# Edits to a helical minibinder against DNA-binding protein HU

The surface of HU covered by the binder combined nonpolar side chains from helices and strands with charged residues and exposed loop backbone. The binder was a miniprotein of 92 residues that met this surface with three helices. All structures and changes in binding described here were computed, and none was checked by experiment.

Target sequence: MANKAQLVNDVASATGLTKKDATAAVDAVFSSVQSTLAKGEKVQLIGFGNFVVRERAARKGRNPQTGQEIQIPSSKVPAFKPGKALKDAVK

Starting binder sequence: SAKKVIKAAKNALKHAEKLAKRLKSKLVKKLLKENISFLEKNVKKLKKSEGKDRKKAIKATLFAIVLLVMMMMVARKQIAKEEAEEAAKKHH

The predicted pose of the binder on its target:
Amino acid sequence: MANKAQLVNDVASATGLTKKDATAAVDAVFSSVQSTLAKGEKVQLIGFGNFVVRERAARKGRNPQTGQEIQIPSSKVPAFKPGKALKDAVK
Amino acid sequence: SAKKVIKAAKNALKHAEKLAKRLKSKLVKKLLKENISFLEKNVKKLKKSEGKDRKKAIKATLFAIVLLVMMMMVARKQIAKEEAEEAAKKHH
Repeated sequence: MANKAQLVNDVASATGLTKKDATAAVDAVFSSVQSTLAKGEKVQLIGFGNFVVRERAARKGRNPQTGQEIQIPSSKVPAFKPGKALKDAVK
Repeated sequence: SAKKVIKAAKNALKHAEKLAKRLKSKLVKKLLKENISFLEKNVKKLKKSEGKDRKKAIKATLFAIVLLVMMMMVARKQIAKEEAEEAAKKHH
């Protein structure tokens, strides 16, 4: 299983950055993805895919305990749309 | 600092270009080269940047570095697969 520490080590090795600076760079990437999605904007990761925000339409539901119809409001959810190369890698 | 980030970018680009030459897969090579170009564009912008724009260019360049390193991890796995397939052919 690969994790953040492995990515940090690979960044440090490829760049000559200290482990501290490589960690900060990796953290900044994920913080940038989070803040970008919070603005409703997408993040393109060339060769991997796009992080996007999808909107779920408002809909009606039913309270399973009472049977009453309830209004389920619209929502926004983060999603990842993988690119071709990543899809092919898992086949 | 800008100088540190530019040096880090140059080191990553050097390693990535070596991997691009070794790749046989046209798809993975194309994607690696696109990430190389993306980082090169950001380094160029960083070198031209001043003041407030410099801090933004540093962050953008660091982002491009990390993305390139992630693509290099993919490239290394693809190369290992290609070399194993080539070695298997020589033993048959």

In the starting model, binder helix 1 lay along target Ala14, Thr15 and Leu17, while helix 2 reached target Ile46, Gly47 and Ala85. Helix 3 covered a hydrophobic patch that included target Leu7, Val29, Leu45 and Phe48.

## Glutamine in place of Ala12

When glutamine was put in place of Ala12, predicted binding weakened sharply. The alanine had shared a backbone hydrogen bond with target Ala14, whereas the variant could not be placed reliably on HU. Backbones this close probably left little room for a longer side chain. The starting design remained the current lead.

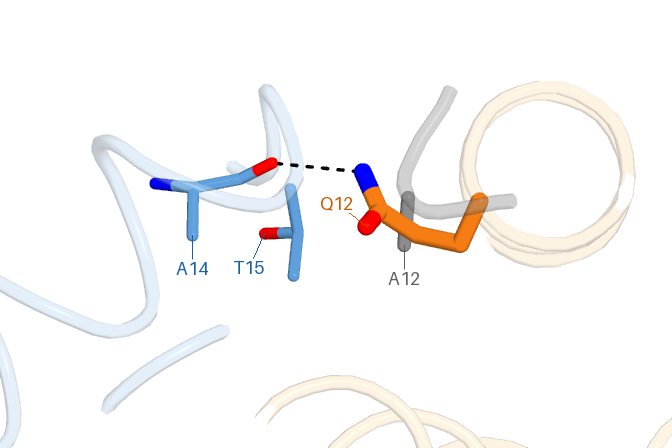
Glutamine in place of Ala12 near target Ala14 and Thr15, with the old side chain gray, the new one orange and target residues blue. In every panel, a dashed line is a polar contact in that particular model; the discussion ignores those that don't recur across predictions.

## Valine in place of Glu34

With valine in place of Glu34, affinity was expected to fall steeply. The glutamate, in helix 2, had only grazed target Ile46, yet the variant had no dependable binding position and was dropped. That contact did not explain the loss, although valine's low helix propensity may have contributed.

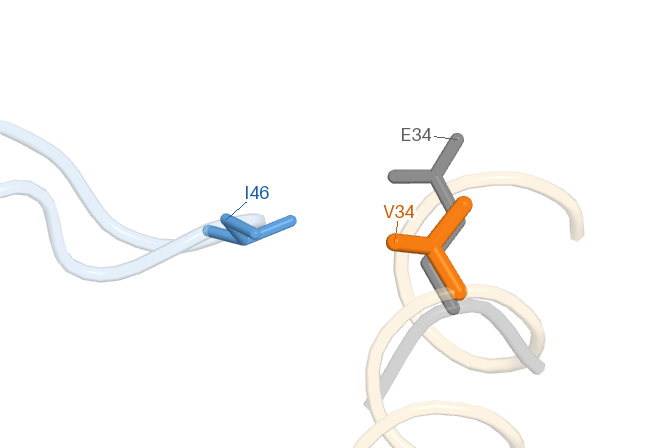
Valine in place of Glu34, beside target Ile46.

## Arginine in place of Met73

Within helix 3, arginine in place of Met73 increased the predicted affinity. Methionine had rested against target Asp10, and arginine formed a salt bridge with it. A long, positively charged side chain appeared to suit this acidic site better, and the variant became the current lead.

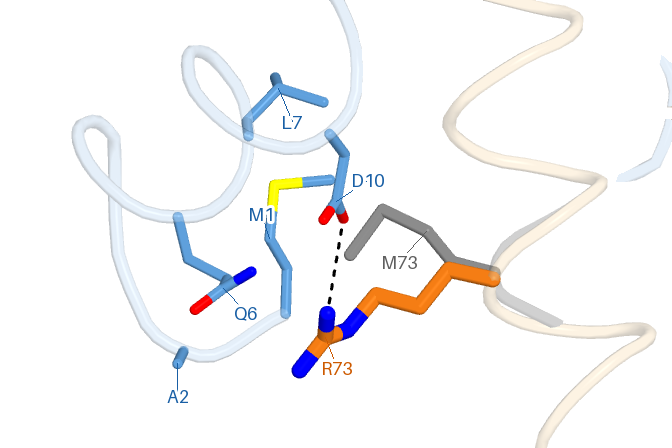
Arginine in place of Met73, with target Met1, Ala2, Gln6, Leu7 and Asp10.

## Glutamate in place of Ala8

When glutamate stood in place of Ala8, modelled binding became much weaker. The alanine had fitted against target Thr15 and Leu17, and no convincing complex emerged after the edit. A larger, charged group was probably hard to bury there, and alanine was retained.

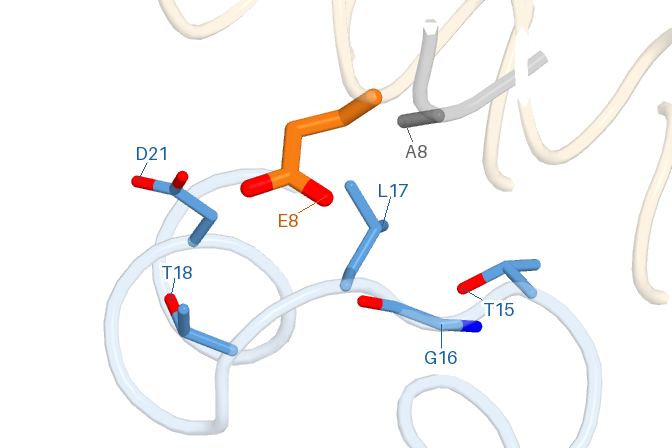
Glutamate in place of Ala8, near target Thr15, Gly16, Leu17 and Asp21.

## Glutamate in place of Leu67

With glutamate in place of Leu67, affinity was expected to stay about level. Leucine had contacted target Leu45 and Phe48. Glutamate kept the first contact and exchanged the second for target Ile46, hydrogen bonding to its backbone. The polar gain may have offset lost hydrophobic packing, and the edit was not adopted.

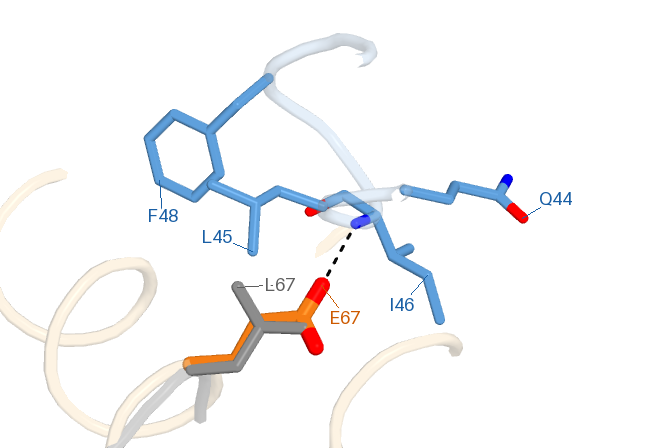
Glutamate in place of Leu67, with target Gln44, Leu45, Ile46 and Phe48.

## Glycine in place of Lys48

Within helix 2, glycine in place of Lys48 left the computed affinity essentially unaltered. Neither residue made lasting contact with HU. Binder Leu62 newly met target Ala25, without evident benefit, and the current lead stood.

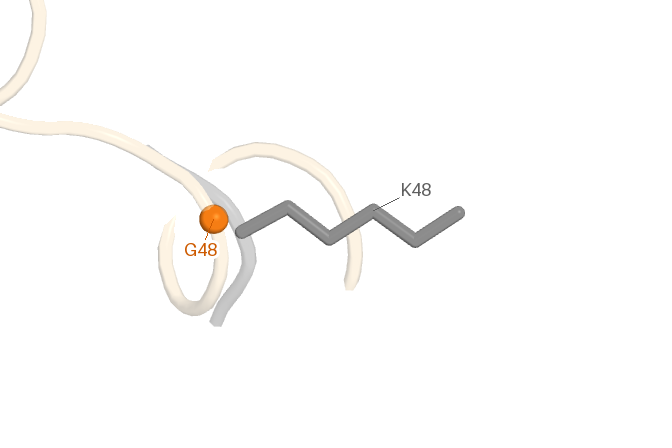
Glycine in place of Lys48, with no target residue near enough to draw.

## Serine, isoleucine, lysine and alanine in place of His15, Leu27, Glu34 and Val66

When the binder carried serine in place of His15, isoleucine in place of Leu27, lysine in place of Glu34 and alanine in place of Val66, predicted binding weakened greatly. The first three original residues had touched target Ala14, Ala85 and, faintly, Ile46, while the valine had nestled among target Ala25, Val26 and Val29. The variant lacked a trustworthy placement and was discarded. Shrinking the valine may have left a cavity, but no edit could be singled out.

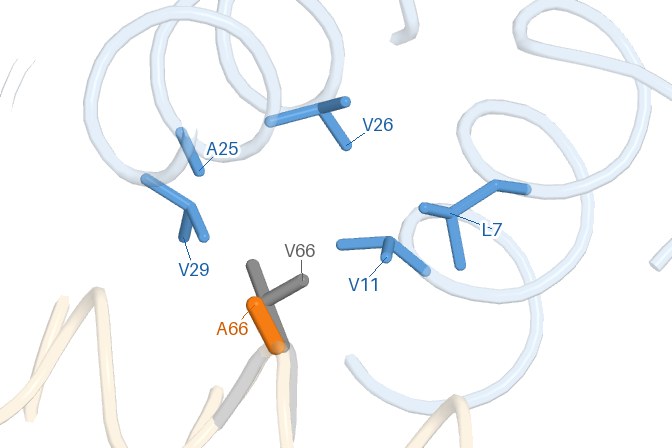
Alanine in place of Val66, overlaid on the earlier design's pose, with target Leu7, Val11, Ala25, Val26 and Val29.

## Lysine in place of Phe38

With lysine in place of Phe38, affinity was expected to rise. The ring had lain against target Ile46, whereas lysine only brushed target Gln44 and Ile46. Elsewhere, binder Glu34 settled against target Ile46, and binder Val66 reached target Val11. The benefit may therefore have come indirectly, through closer seating once the ring was gone. This variant, which retained Arg73, became the current lead.

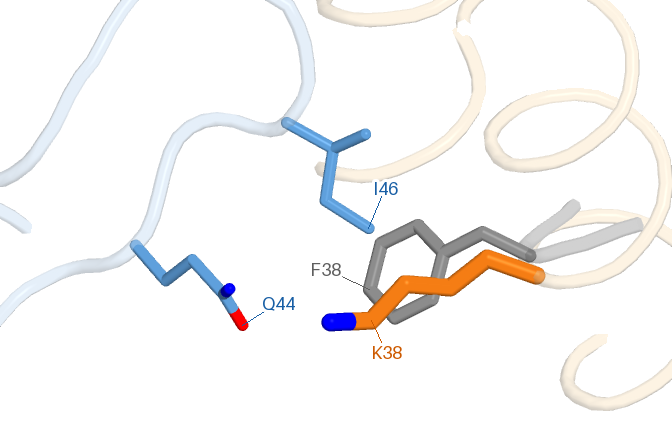
Lysine in place of Phe38, beside target Gln44 and Ile46.

## Leucine in place of Val66

Within helix 3, leucine in place of Val66 greatly decreased the predicted affinity. Valine had filled a pocket lined by target Val11, Ala25, Val26 and Val29, but leucine gave no well-defined complex. Since both are hydrophobic, size or shape was the likely obstacle. Valine was kept.

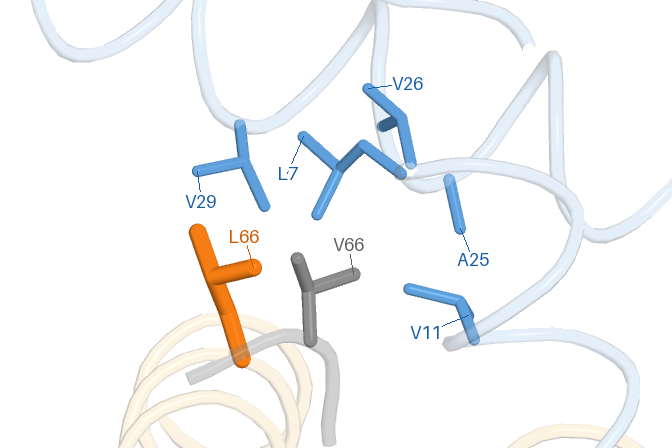
Leucine in place of Val66, among target Leu7, Val11, Ala25, Val26 and Val29.

## Histidine, lysine, isoleucine and methionine in place of Asn11, His15, Met70 and Arg73

When histidine in place of Asn11, lysine in place of His15, isoleucine in place of Met70 and methionine in place of Arg73 were combined, modelled binding deteriorated severely. The asparagine had hydrogen bonded to the backbone of target Thr15, the histidine had touched target Ala14, and binder Met70 had covered target Leu7 and Phe48. The variant could not be positioned with confidence and was set aside. Removing the salt bridge to target Asp10 probably contributed, although the effects were inseparable.

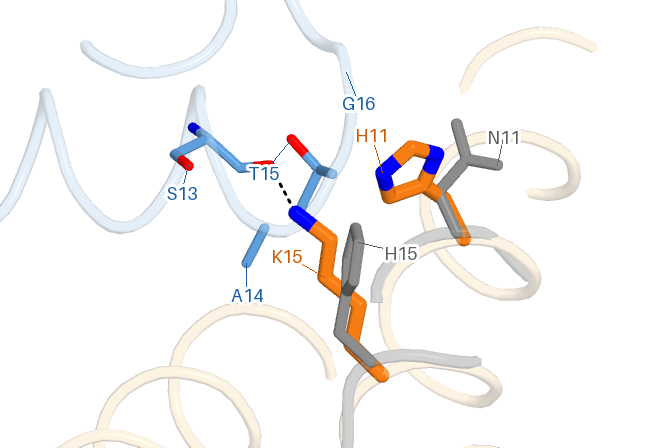
Histidine in place of Asn11 and lysine in place of His15, along target Ser13 to Gly16.

## Histidine, tryptophan, valine and leucine in place of Ala8, Leu27, Phe63 and Met71

With histidine in place of Ala8, tryptophan in place of Leu27, valine in place of Phe63 and leucine in place of Met71, affinity was expected to drop steeply. On the target, the alanine had met Thr15 and Leu17, the leucine Ala85, the methionine Phe48, and the phenylalanine Val29, Ser32 and Leu45. No reliable arrangement replaced these contacts. Crowding at the enlarged positions or loss of the ring could each have been responsible, and none of the edits was kept.

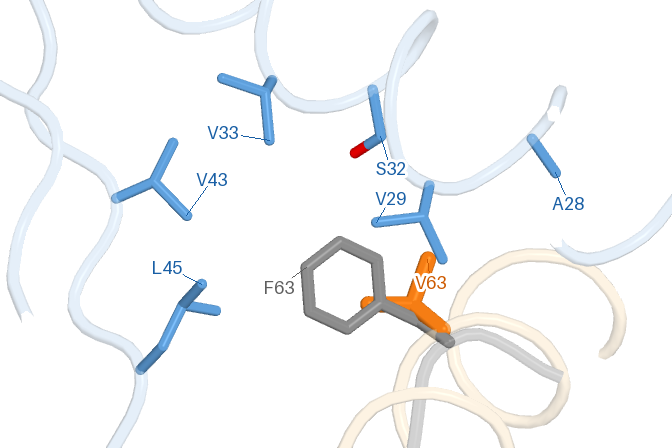
Valine in place of Phe63, facing target Val29, Ser32, Val43 and Leu45.

## Phenylalanine in place of His15

Within helix 1, phenylalanine in place of His15 made little difference to the computed affinity. Both rings leaned on target Ala14, suggesting that extra hydrophobicity offered little here. The current lead was unchanged.

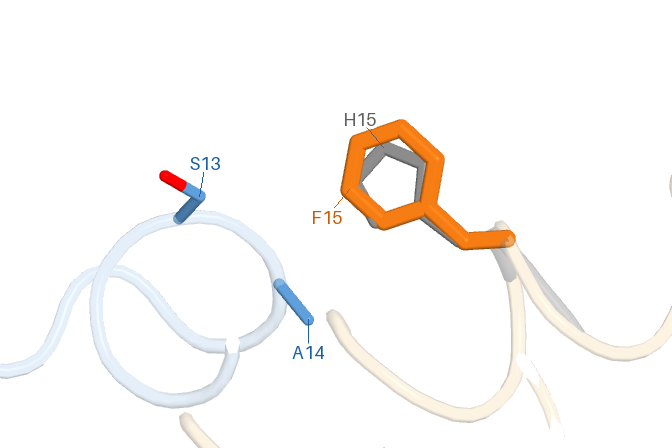
Phenylalanine in place of His15, beside target Ser13 and Ala14.

## Alanine in place of Phe63

When alanine was put in place of Phe63, predicted binding became far weaker. The ring had spanned target Val29, Ser32 and Leu45, whereas the methyl group scarcely reached Val29. This probably left a largely nonpolar hollow unfilled, and phenylalanine stayed.

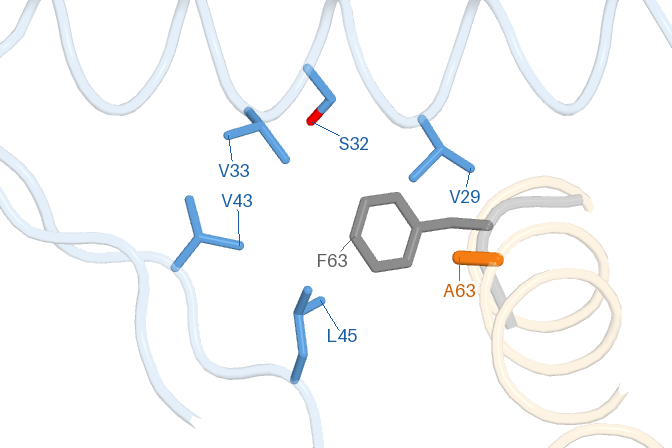
Alanine in place of Phe63, with target Val29, Ser32, Val33, Val43 and Leu45.

## Arginine, lysine and two glutamates in place of Leu13, His15, Leu31 and Leu67

With arginine in place of Leu13, lysine in place of His15 and glutamate in place of both Leu31 and Leu67, affinity was expected to increase. Binder position 13 made no persistent target contact before or after. The lysine preserved contact with target Ala14 and added a hydrogen bond to the backbone of target Ser13. Binder Glu31 kept target Gly47 and also reached Ile46, while binder Glu67 kept target Leu45 but traded Phe48 for a hydrogen bond to the Ile46 backbone.

Other contacts shifted too: binder Leu27 moved from target Ala85 to Lys84, and binder Met71 from target Phe48 to Gly47. The new hydrogen bonds may have helped, but Glu67 alone had been neutral in an earlier lead, so credit belonged to the combination. All four edits entered the current lead.

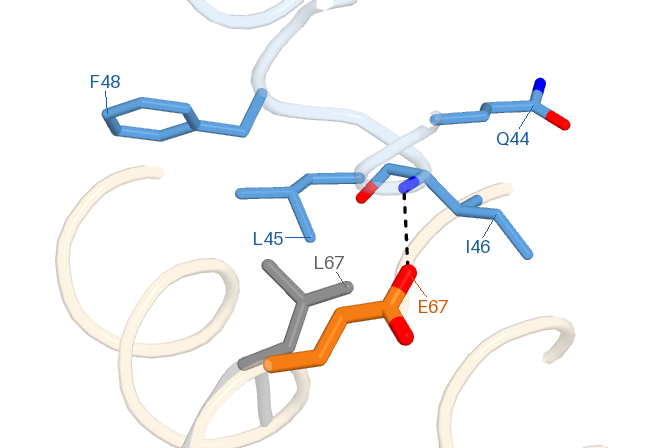
Glutamate in place of Leu67, near target Gln44, Leu45, Ile46 and Phe48.

## Lysine in place of Arg76

Within helix 3, lysine in place of Arg76 left the predicted affinity about the same. Arginine had only skimmed target Asp10, and lysine made no sustained contact. That marginal interaction seemed dispensable, and the edit was not carried forward.

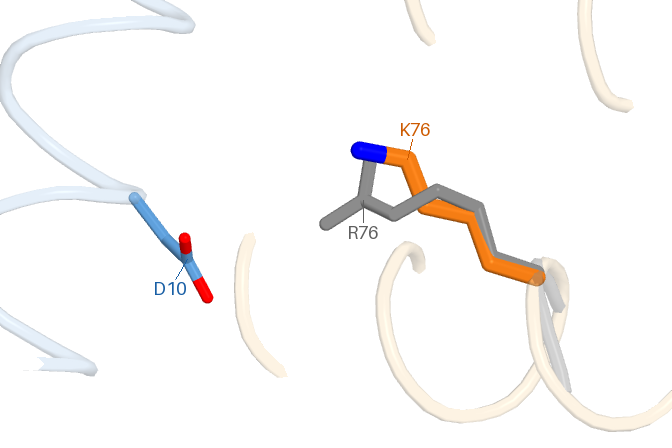
Lysine in place of Arg76, near target Asp10.

## Arginine in place of Lys7

When arginine stood in place of Lys7, modelled binding persisted much as before. Both positive side chains only glanced off target Thr15, consistent with a peripheral role. The current lead kept its lysine.

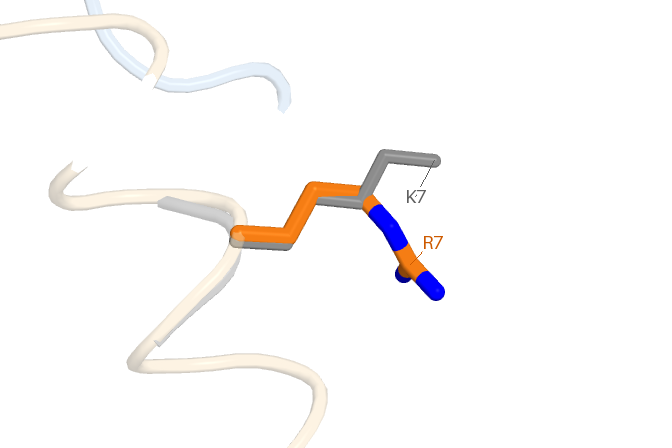
Arginine in place of Lys7, with no target residue close enough to show.

## The final design and the preferences of HU

The best design carried Arg13, Lys15, Glu31, Lys38, Glu67 and Arg73. It was predicted to bind far better than the starting design, through a confidently modelled interface.

Final binder sequence: SAKKVIKAAKNARKKAEKLAKRLKSKLVKKELKENISKLEKNVKKLKKSEGKDRKKAIKATLFAIVELVMMMRVARKQIAKEEAEEAAKKHH

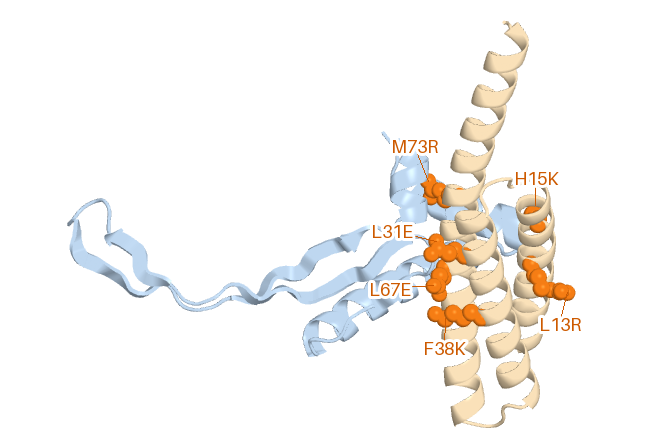
The final complex, with HU pale blue, the binder pale orange and side chains that differ from the start as orange spheres.

The predictions favored a closely fitted hydrophobic center on binder helix 3: a large ring at position 63 over target Val29 and Leu45, and valine at position 66 against target Ala25, Val26 and Val29. Binder Met70 extended this packing, although it was never edited alone. On helix 1, they favored small residues at positions 8 and 12.

Around this center, the predictions favored arginine at binder position 73 opposite target Asp10, and lysine over phenylalanine at position 38. Binder Asn11, Lys15, Asn35 and Glu67 hydrogen bonded to exposed target backbone, though no individual benefit was established. The edits to avoid, by these predictions, were added bulk at binder positions 8, 12 and 66, loss of the ring at 63, and valine at 34.